How does a small protein get a grip on a surface that is both greasy and charged? The target here, the cell division protein ZapC from Gammaproteobacteria, offers a strand and a helix where leucines and a phenylalanine lie among aspartates and glutamates. Covering nonpolar groups usually pays, but pulling water away from charged ones is costly unless they find new partners.

The target sequence: MLTPSEQWTWHYCPQKDRLLLEIDDQLQFCSDLSGANLHSRIQQQPFSLEEAESYWRFHDALLPVISDDALRLELTLHALANRYRQLSAHKSWYFATQRSQDSGLYQLVQLQGKDTITALVVASDLECVECLLLEAGESLAGKLLARSTVIRVLRNRATPIEQDVNLARTA

The starting design, a 64-residue minibinder: QAYSPAQLAFIRRLVVRSEVRNRMGEGFNVFILKESSPEFEAAYQRELARELAAARRRARRRRR

Here is the predicted structure of the unmutated complex.
């Protein structure tokens, strides 16, 4: 329903201690990123063409699994906010090591805690992926993890889910 | 940059959902409405009341 615009603007609000997205003069998104979680306390950062592209890539990745358009927008904006997150230590012990299957940005993955948790990869580097949880669940450490939490893990903890049904390739 | 009626309805649903979550103790990230017309505000308050009542009914069923 809402679409990205160059007028969408990120800024850090010291009063709320949060990174905010100003969508227009009527509507604001409040991320979960405090100043301590940001690599920069940006004053005014207009939406870039790259962010608009990422918006649609994240949104489209969520479309098969998140039917509620309001929730899908919220999760898309959480995914985008992660580009401003300061790099943190991984928490790979929350999830079981899985058979080696490569995963990357914009892919849906499963994490194997005490519950199996579906997540979206929102950042990727050589050793790790950062996973936005699409549902709540319990880690192997017994910690209850909330939807929309971003957790950094080694790559061998995240396995692409079977959105990769190769029926078109076999036809 | 005026919103269409369909966009206003979507925005209203968005901010209601955020406020319901906050009031149910489940909120963290919220959509914040900064400025609105009296008509929008009235529709927002009606929808909020409905959705809060529904959320409280669902929560009671789960806790039984």
């Amino acid at each position: 329903m809402l679409t990205p615009s160059e007028q969408w603007t990120w800024h850090y609000c010291p009063q709320k201690d949060r990174l905010l997205l100003e969508i227009d003069d009527q509507l604001q998104f409040c991320s979960d990123l405090s100043g301590a979680n940001l690599h920069s306390r940006i004053q005014q950062q207009p939406f870039s063409l790259e962010e608009a592209e990422s918006y649609w890539r994240f949104h489209d990745a969520l479309l098969p699994v998140i039917s509620d358009d309001a929730l899908r927008l919220e999760l898309t904006l959480h995914a985008l906010a992660n580009r401003y997150r300061q790099l943190s230590a991984h928490k790979s012990w929350y999830f079981a090591t899985q058979r080696s299957q490569d995963s990357g940005l914009y892919q849906l993955v499963q994490l194997q805690g005490k519950d199996t948790i579906t997540a979206l990869v929102v950042a990727s580097d050589l050793e790790c992926v950062e996973c936005l949880l699409l549902e709540a669940g319990e880690s192997l450490a017994g910690k209850l993890l909330a939807r929309s939490t971003v957790i950094r893990v080694l790559r061998n903890r995240a396995t692409p889910i079977e959105q990769d049904v190769n029926l078109a390739r076999t036809a | 940059q005026a919103y269409s009626p369909a966009q206003l309805a979507f925005i209203r649903r968005l901010v209601v959902r955020s406020e319901v979550r906050n009031r149910m103790g489940e909120g963290f990230n919220v959509f914040i409405l900064k400025e609105s017309s009296p008509e929008f505000e009235a529709a927002y308050q009606r929808e909020l009341a409905r959705e809060l009542a529904a959320a409280r009914r669902r929560a009671r069923r789960r806790r039984r």

The binder meets the site with its first helix, a short strand and nearby loops. Each candidate makes replacements in the baseline, the best binder so far, and is compared with it. Nothing is measured in a lab: the structures are predicted, and each effect is judged from the computed interface.

What does N29P+I32E do? Loop residue N29 only brushes target C30, while strand residue I32 rests against target K16 and Q28. Predicted binding is essentially unchanged, so the starting design stays. E32 keeps the backbone hydrogen bond to target Q28 and forms a salt bridge with target K16, which may offset the lost packing.

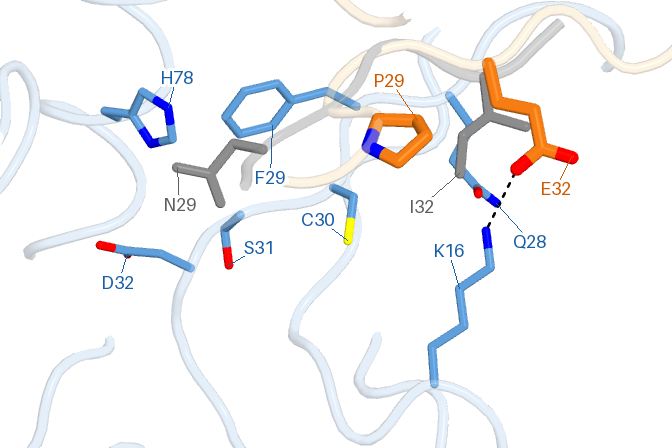
N29P+I32E beside target K16, Q28 and C30, with old side chains gray, new ones orange and target residues blue. Dashes in these pictures mark polar contacts in a single prediction; the discussion ignores those that don't recur across predictions.

How does I11V+R21E fare in the helix? I11 touches target L2 and L27, and R21 pairs with target E74. This candidate is predicted to bind more tightly and becomes the baseline. V11 retains only target L27, while E21 forms a salt bridge with target R147 despite lying near the acidic E74. The new pairing may outweigh that repulsion, though neither replacement is tested alone.

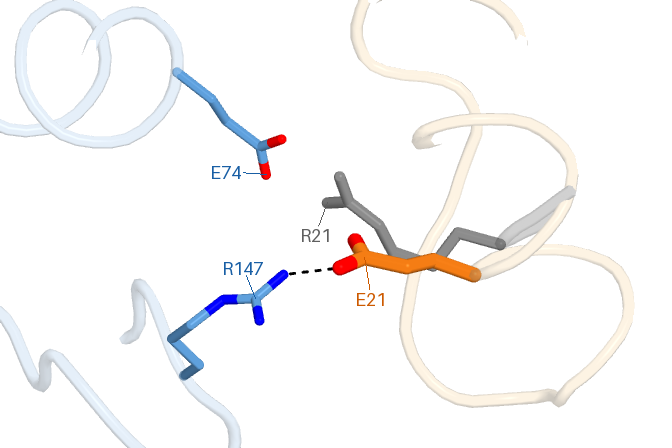
R21E with target E74 and R147.

What about F10Y+F31Q? From the helix, F10 covers target M1, L2, D69, A70 and L73; from the strand, F31 meets target L27, F29, L73, E74 and L77. The pair is computed to be strongly unfavorable, and the binder can no longer be placed reliably. Adding polar groups to largely nonpolar patches is a plausible cause.

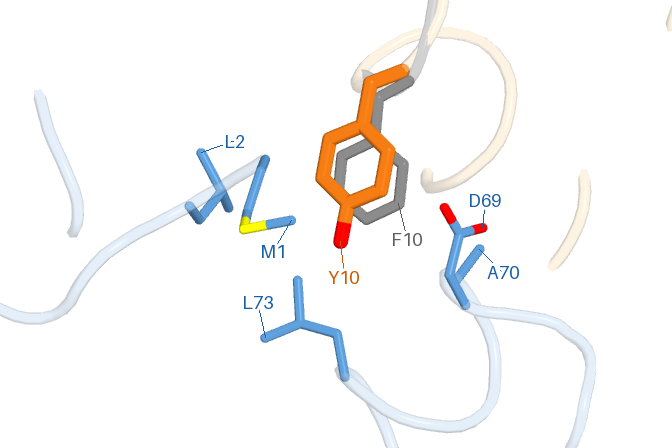
F10Y with target M1, L2, D69, A70 and L73.

Where does V11M+K34N lead? V11 touches target L27, and K34, just past the binder's strand, forms a salt bridge with target E22 while lying along Q26 and Q28. The candidate is predicted to bind more weakly. M11 reaches target L2 and N34 hydrogen-bonds to target E22, D25 and Q28, but L33 slips off target Q26. Neutral hydrogen bonds may be a poor exchange for the charge pair.

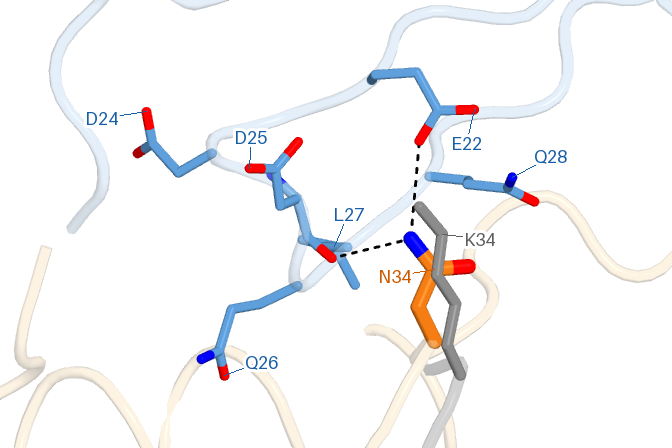
K34N among target E22, D25, Q26 and Q28.

And K34H+E35R? K34 has its salt bridge to target E22, whereas its loop neighbor E35 only grazes target Q26. This combination is computed to be unfavorable. H34 hydrogen-bonds to target E22, R35 makes little contact, and binder Y3 loses its packing against target Q26. The missing salt bridge is again a reasonable suspect.

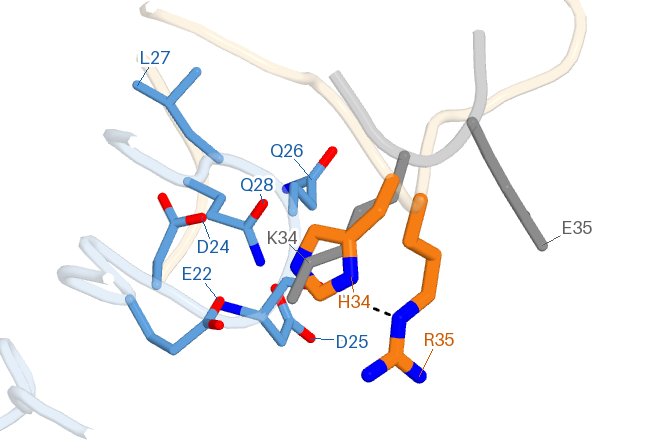
K34H+E35R near target E22, D25 and Q26.

What happens with F28H+V30P, in the loop before the strand? F28 lies against target C30 and D32; V30 touches target F29 and E74 and shares a backbone hydrogen bond with C30. Predicted binding weakens. P30 preserves the valine's contacts, but H28 only skims the surface, so the cost may come from giving up the phenylalanine.

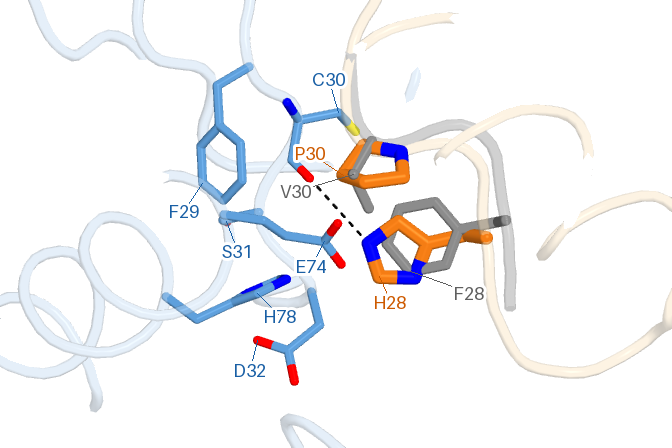
F28H+V30P with target F29, C30, D32 and E74.

How does the interface respond to L14P+F31D? Helix residue L14 sits on target A70 and L73, and F31 spans the target's strand and helix. The candidate is predicted to bind far more weakly, with no dependable bound arrangement. Proline tends to disrupt helices and aspartate is costly to bury, so either could be responsible.

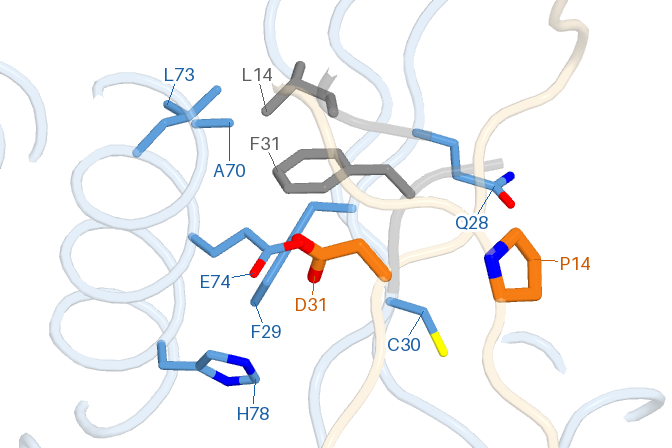
L14P+F31D with target F29, A70, L73 and E74.

What is the effect of Y3L+V11M? Y3, in the opening loop, hydrogen-bonds to target D24 and leans on both it and Q26, while V11 touches target L27. The result is computed to be unfavorable. M11 adds contact with target Q26, but L33 loses it and L3 scarcely reaches the target. Losing the tyrosine's interactions may explain this, although methionine at 11 has now appeared in two setbacks.

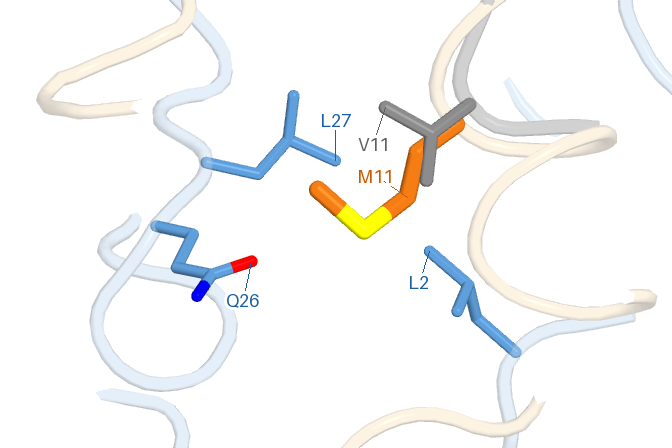
V11M beside target L2, Q26 and L27.

What comes of F10H+V11A? F10 covers the patch around target L2, A70 and L73, with V11 alongside on target L27. Binding is predicted to be much weaker, and the binder's position becomes uncertain. A more polar ring and a shorter neighbor probably leave too little nonpolar surface on this face of the helix.

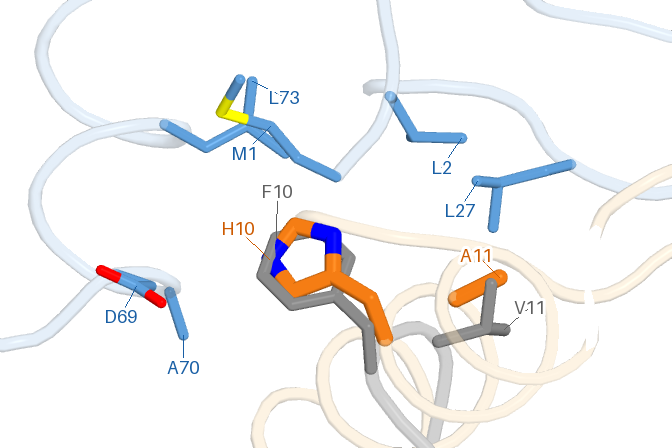
F10H+V11A with target L2, L27, A70 and L73.

How about L14M+L33D? L14 contacts target A70 and L73, and strand residue L33 rests on target Q26. These replacements are computed to be highly unfavorable, leaving no trustworthy complex to inspect. Aspartate is a poor strand former and would bring negative charge toward target D24 and D25, but the methionine may also contribute.

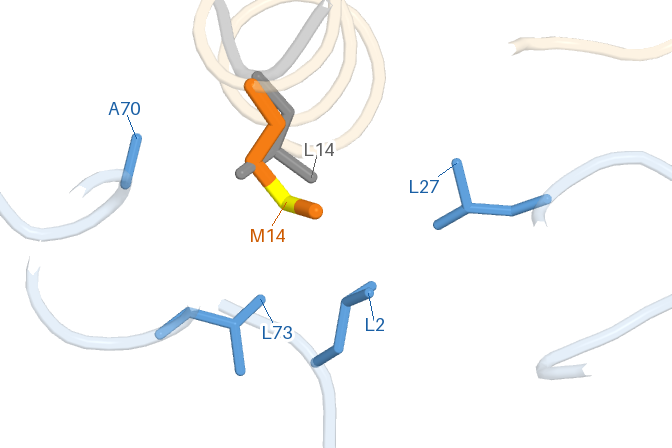
L14M among target L2, L27, A70 and L73.

What does the strand make of F31I+L33Q? F31 reaches from target L27 and F29 across to L73, E74 and L77, while L33 touches target Q26. This candidate is predicted to bind far more weakly. Q33 still meets target Q26, but I31 keeps only target L27 and F29, and binder V30 loses its packing too. Isoleucine appears too short to reach the target's helix.

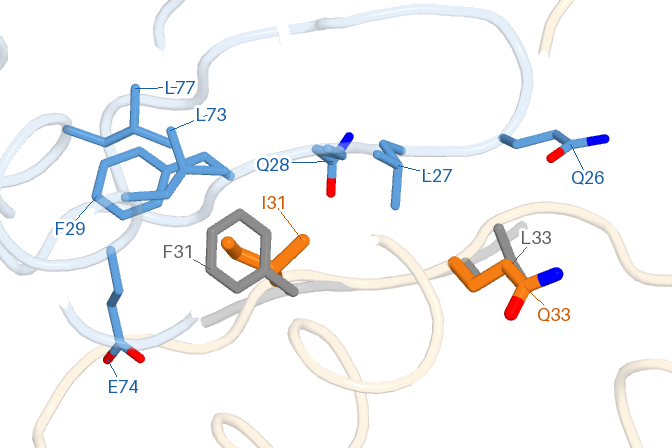
F31I+L33Q with target Q26, L27, F29 and L77.

And what of F31L+I32E? F31 bridges the target's strand and helix, and I32 holds target Q28 through the backbone. The pair is computed to be strongly unfavorable. E32 again pairs with target K16, while L31 touches only target L27 and F29. Since I32E was tolerated alongside N29P, suspicion falls mainly on F31L: being nonpolar seems insufficient without the ring's size and shape.

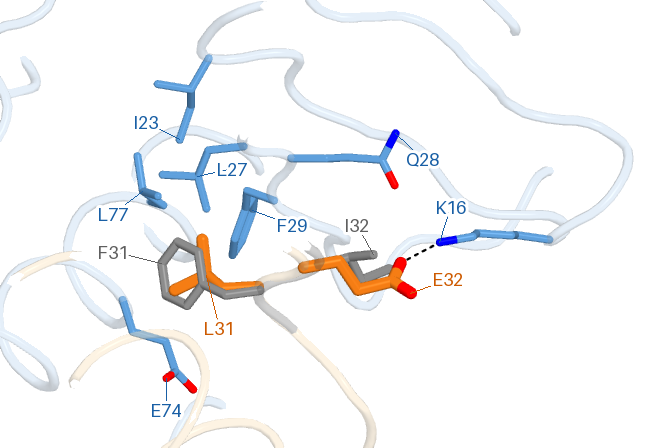
F31L+I32E with target K16, L27, Q28, F29 and L77.

What follows from Q7N+V15L? Both positions are in the helix, where Q7 lightly touches target M1 and V15 grazes target L27. The change is computed to be favorable, and both replacements enter the baseline. N7 hydrogen-bonds to the backbone of target M1, L15 has no consistent contact, and binder F28 lets go of target D32. The new hydrogen bond is a plausible source of the gain, though it is not isolated.

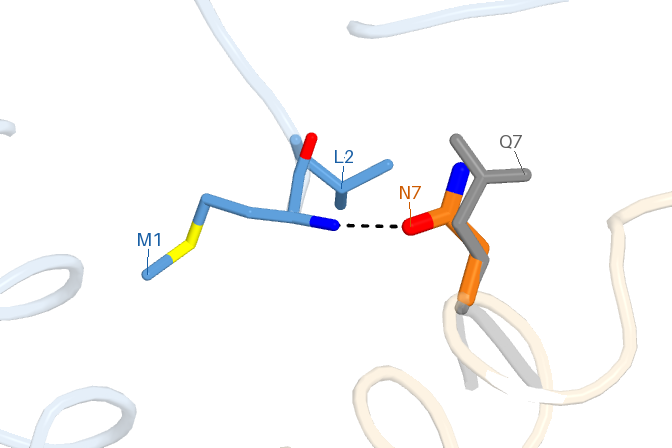
Q7N next to target M1 and L2.

How does V30P+I32V turn out? V30 lies against target F29 and E74, and the backbones of V30 and I32 bond to target C30 and Q28, respectively. The candidate is predicted to bind more tightly and is carried forward. Those local contacts persist, so they do not explain the gain. Elsewhere, Y3 and N7 settle against target L2 and Y3 bonds to the backbone of target I23, while V11 leaves target L27 and F31 leaves target L73.

A stiffer loop and a strand-friendly valine may seat the binder a little differently. V30P was also part of a setback with F28H, a reminder that a pair's outcome cannot simply be assigned to either member.

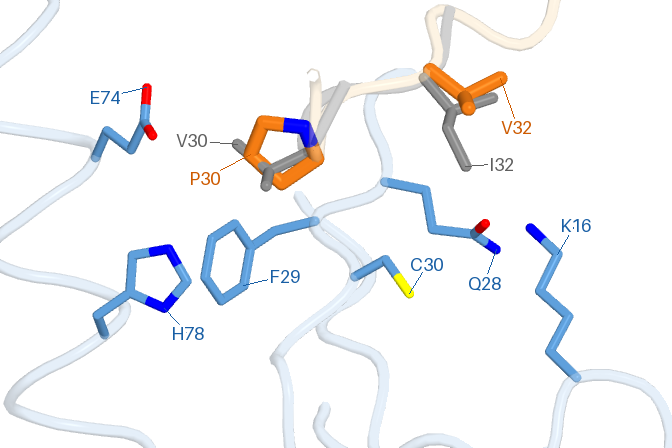
V30P+I32V along target Q28, F29, C30 and E74.

What happens with V32Q+K34F? V32 makes the backbone bond to target Q28, and K34 engages target E22 and Q26. Predicted binding is far weaker. Q32 has no stable contact, and F34 turns up against target L27, F29 and L77, the patch that binder F31 occupies in the baseline. The added ring may draw the strand out of register.

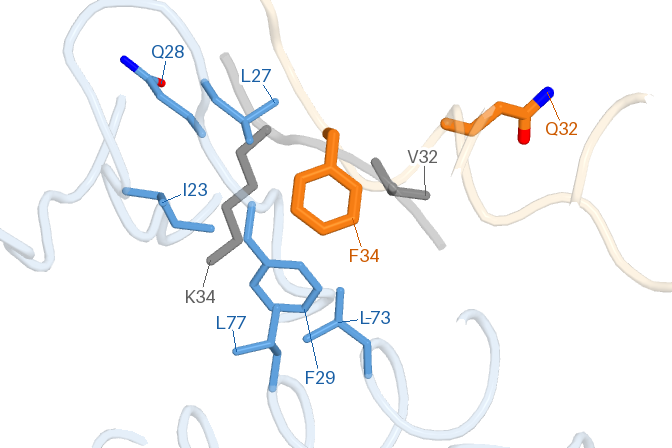
V32Q+K34F with target L27, Q28, F29 and L77, the old binder laid onto the new pose.

Where does R13K+L14I leave things? In the helix, R13 forms salt bridges with target D68 and D69, and L14 covers target A70 and L73. The effect is computed to be about neutral, and the baseline stands. K13 and I14 reproduce those contacts, with K13 also touching target A70. Preserving charge at one position and nonpolar bulk at the other seems sufficient.

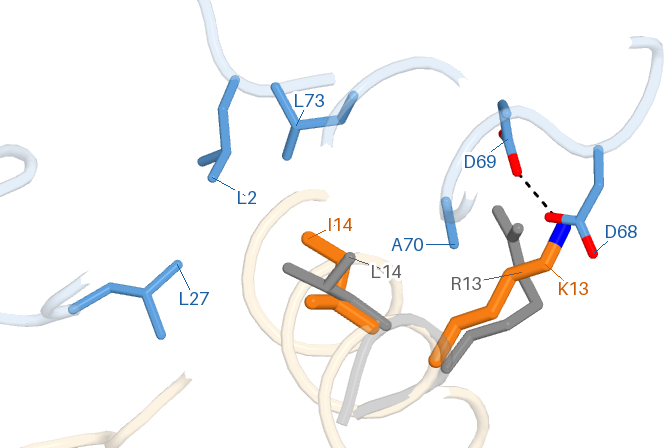
R13K+L14I with target D68, D69, A70 and L73.

What does K34F+E35G bring? K34 pairs with target E22 and lies along Q26, while E35 has no lasting target contact. The candidate is predicted to bind much more weakly, and no reliable placement emerges. Loss of the lysine's charge fits every setback involving position 34, though glycine may also loosen the loop.

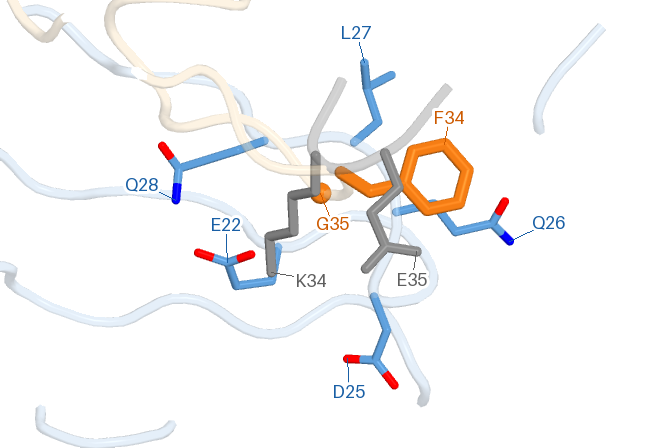
K34F+E35G near target E22, D25 and Q26, the variant laid onto the earlier design's pose.

How does R17M+L33V fare? Helix residue R17 touches target L71 and forms a salt bridge with target E74, although it lies near the target's positive R147. L33 rests on target Q26 and L27. The pair is computed to be strongly unfavorable. M17 makes no consistent contact and V33 hardly reaches the leucine's partners, so lost charge pairing and lost packing may both matter.

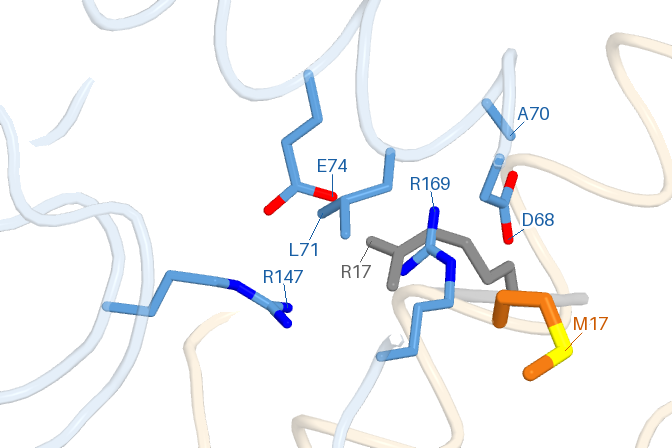
R17M with target L71, E74 and R147.

The best design overall is the one reached with V30P+I32V. It carries Q7N+I11V+V15L+R21E+V30P+I32V and is predicted to bind far more tightly than the start, with a confidently modelled interface.

Its sequence: QAYSPANLAFVRRLLVRSEVENRMGEGFNPFVLKESSPEFEAAYQRELARELAAARRRARRRRR

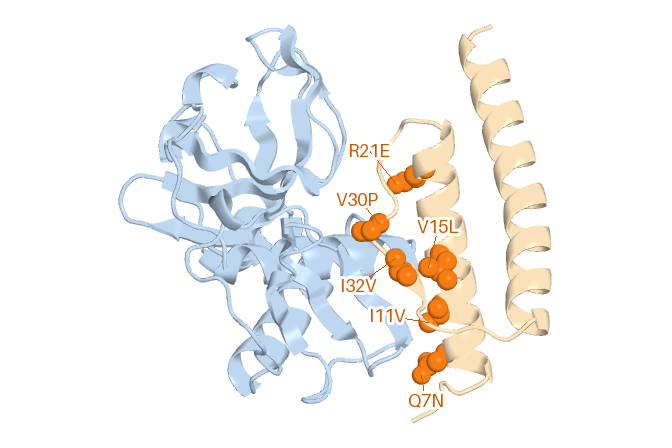
The whole final complex, with the target pale blue, the binder pale orange and side chains that differ from the start as orange spheres.

For this target, the predictions favor a binder strand that pairs backbone to backbone with target Q26, Q28 and C30, and a phenylalanine at binder position 31 that reaches across to the target's helix. Beside it, they favor F10 and a branched nonpolar residue at 14, leucine or isoleucine, over target A70 and L73, with L33 covering target Q26 and L27. P30 and V32 suit the pairing segment when introduced together.

Around that center, the favored designs match charges locally: arginine or lysine at 13 for target D68 and D69, R17 for target E74, E21 for target R147 and K34 for target E22. Y3 and N7 add hydrogen bonds to target D24 and M1, respectively.

Because the replacements come in pairs, individual contributions remain inferences. Still, the predictions argue against smaller or polar residues at binder position 31, more polar rings at 10, proline at 14, shorter or polar side chains at 33, and giving up the positive charge at 17 or 34.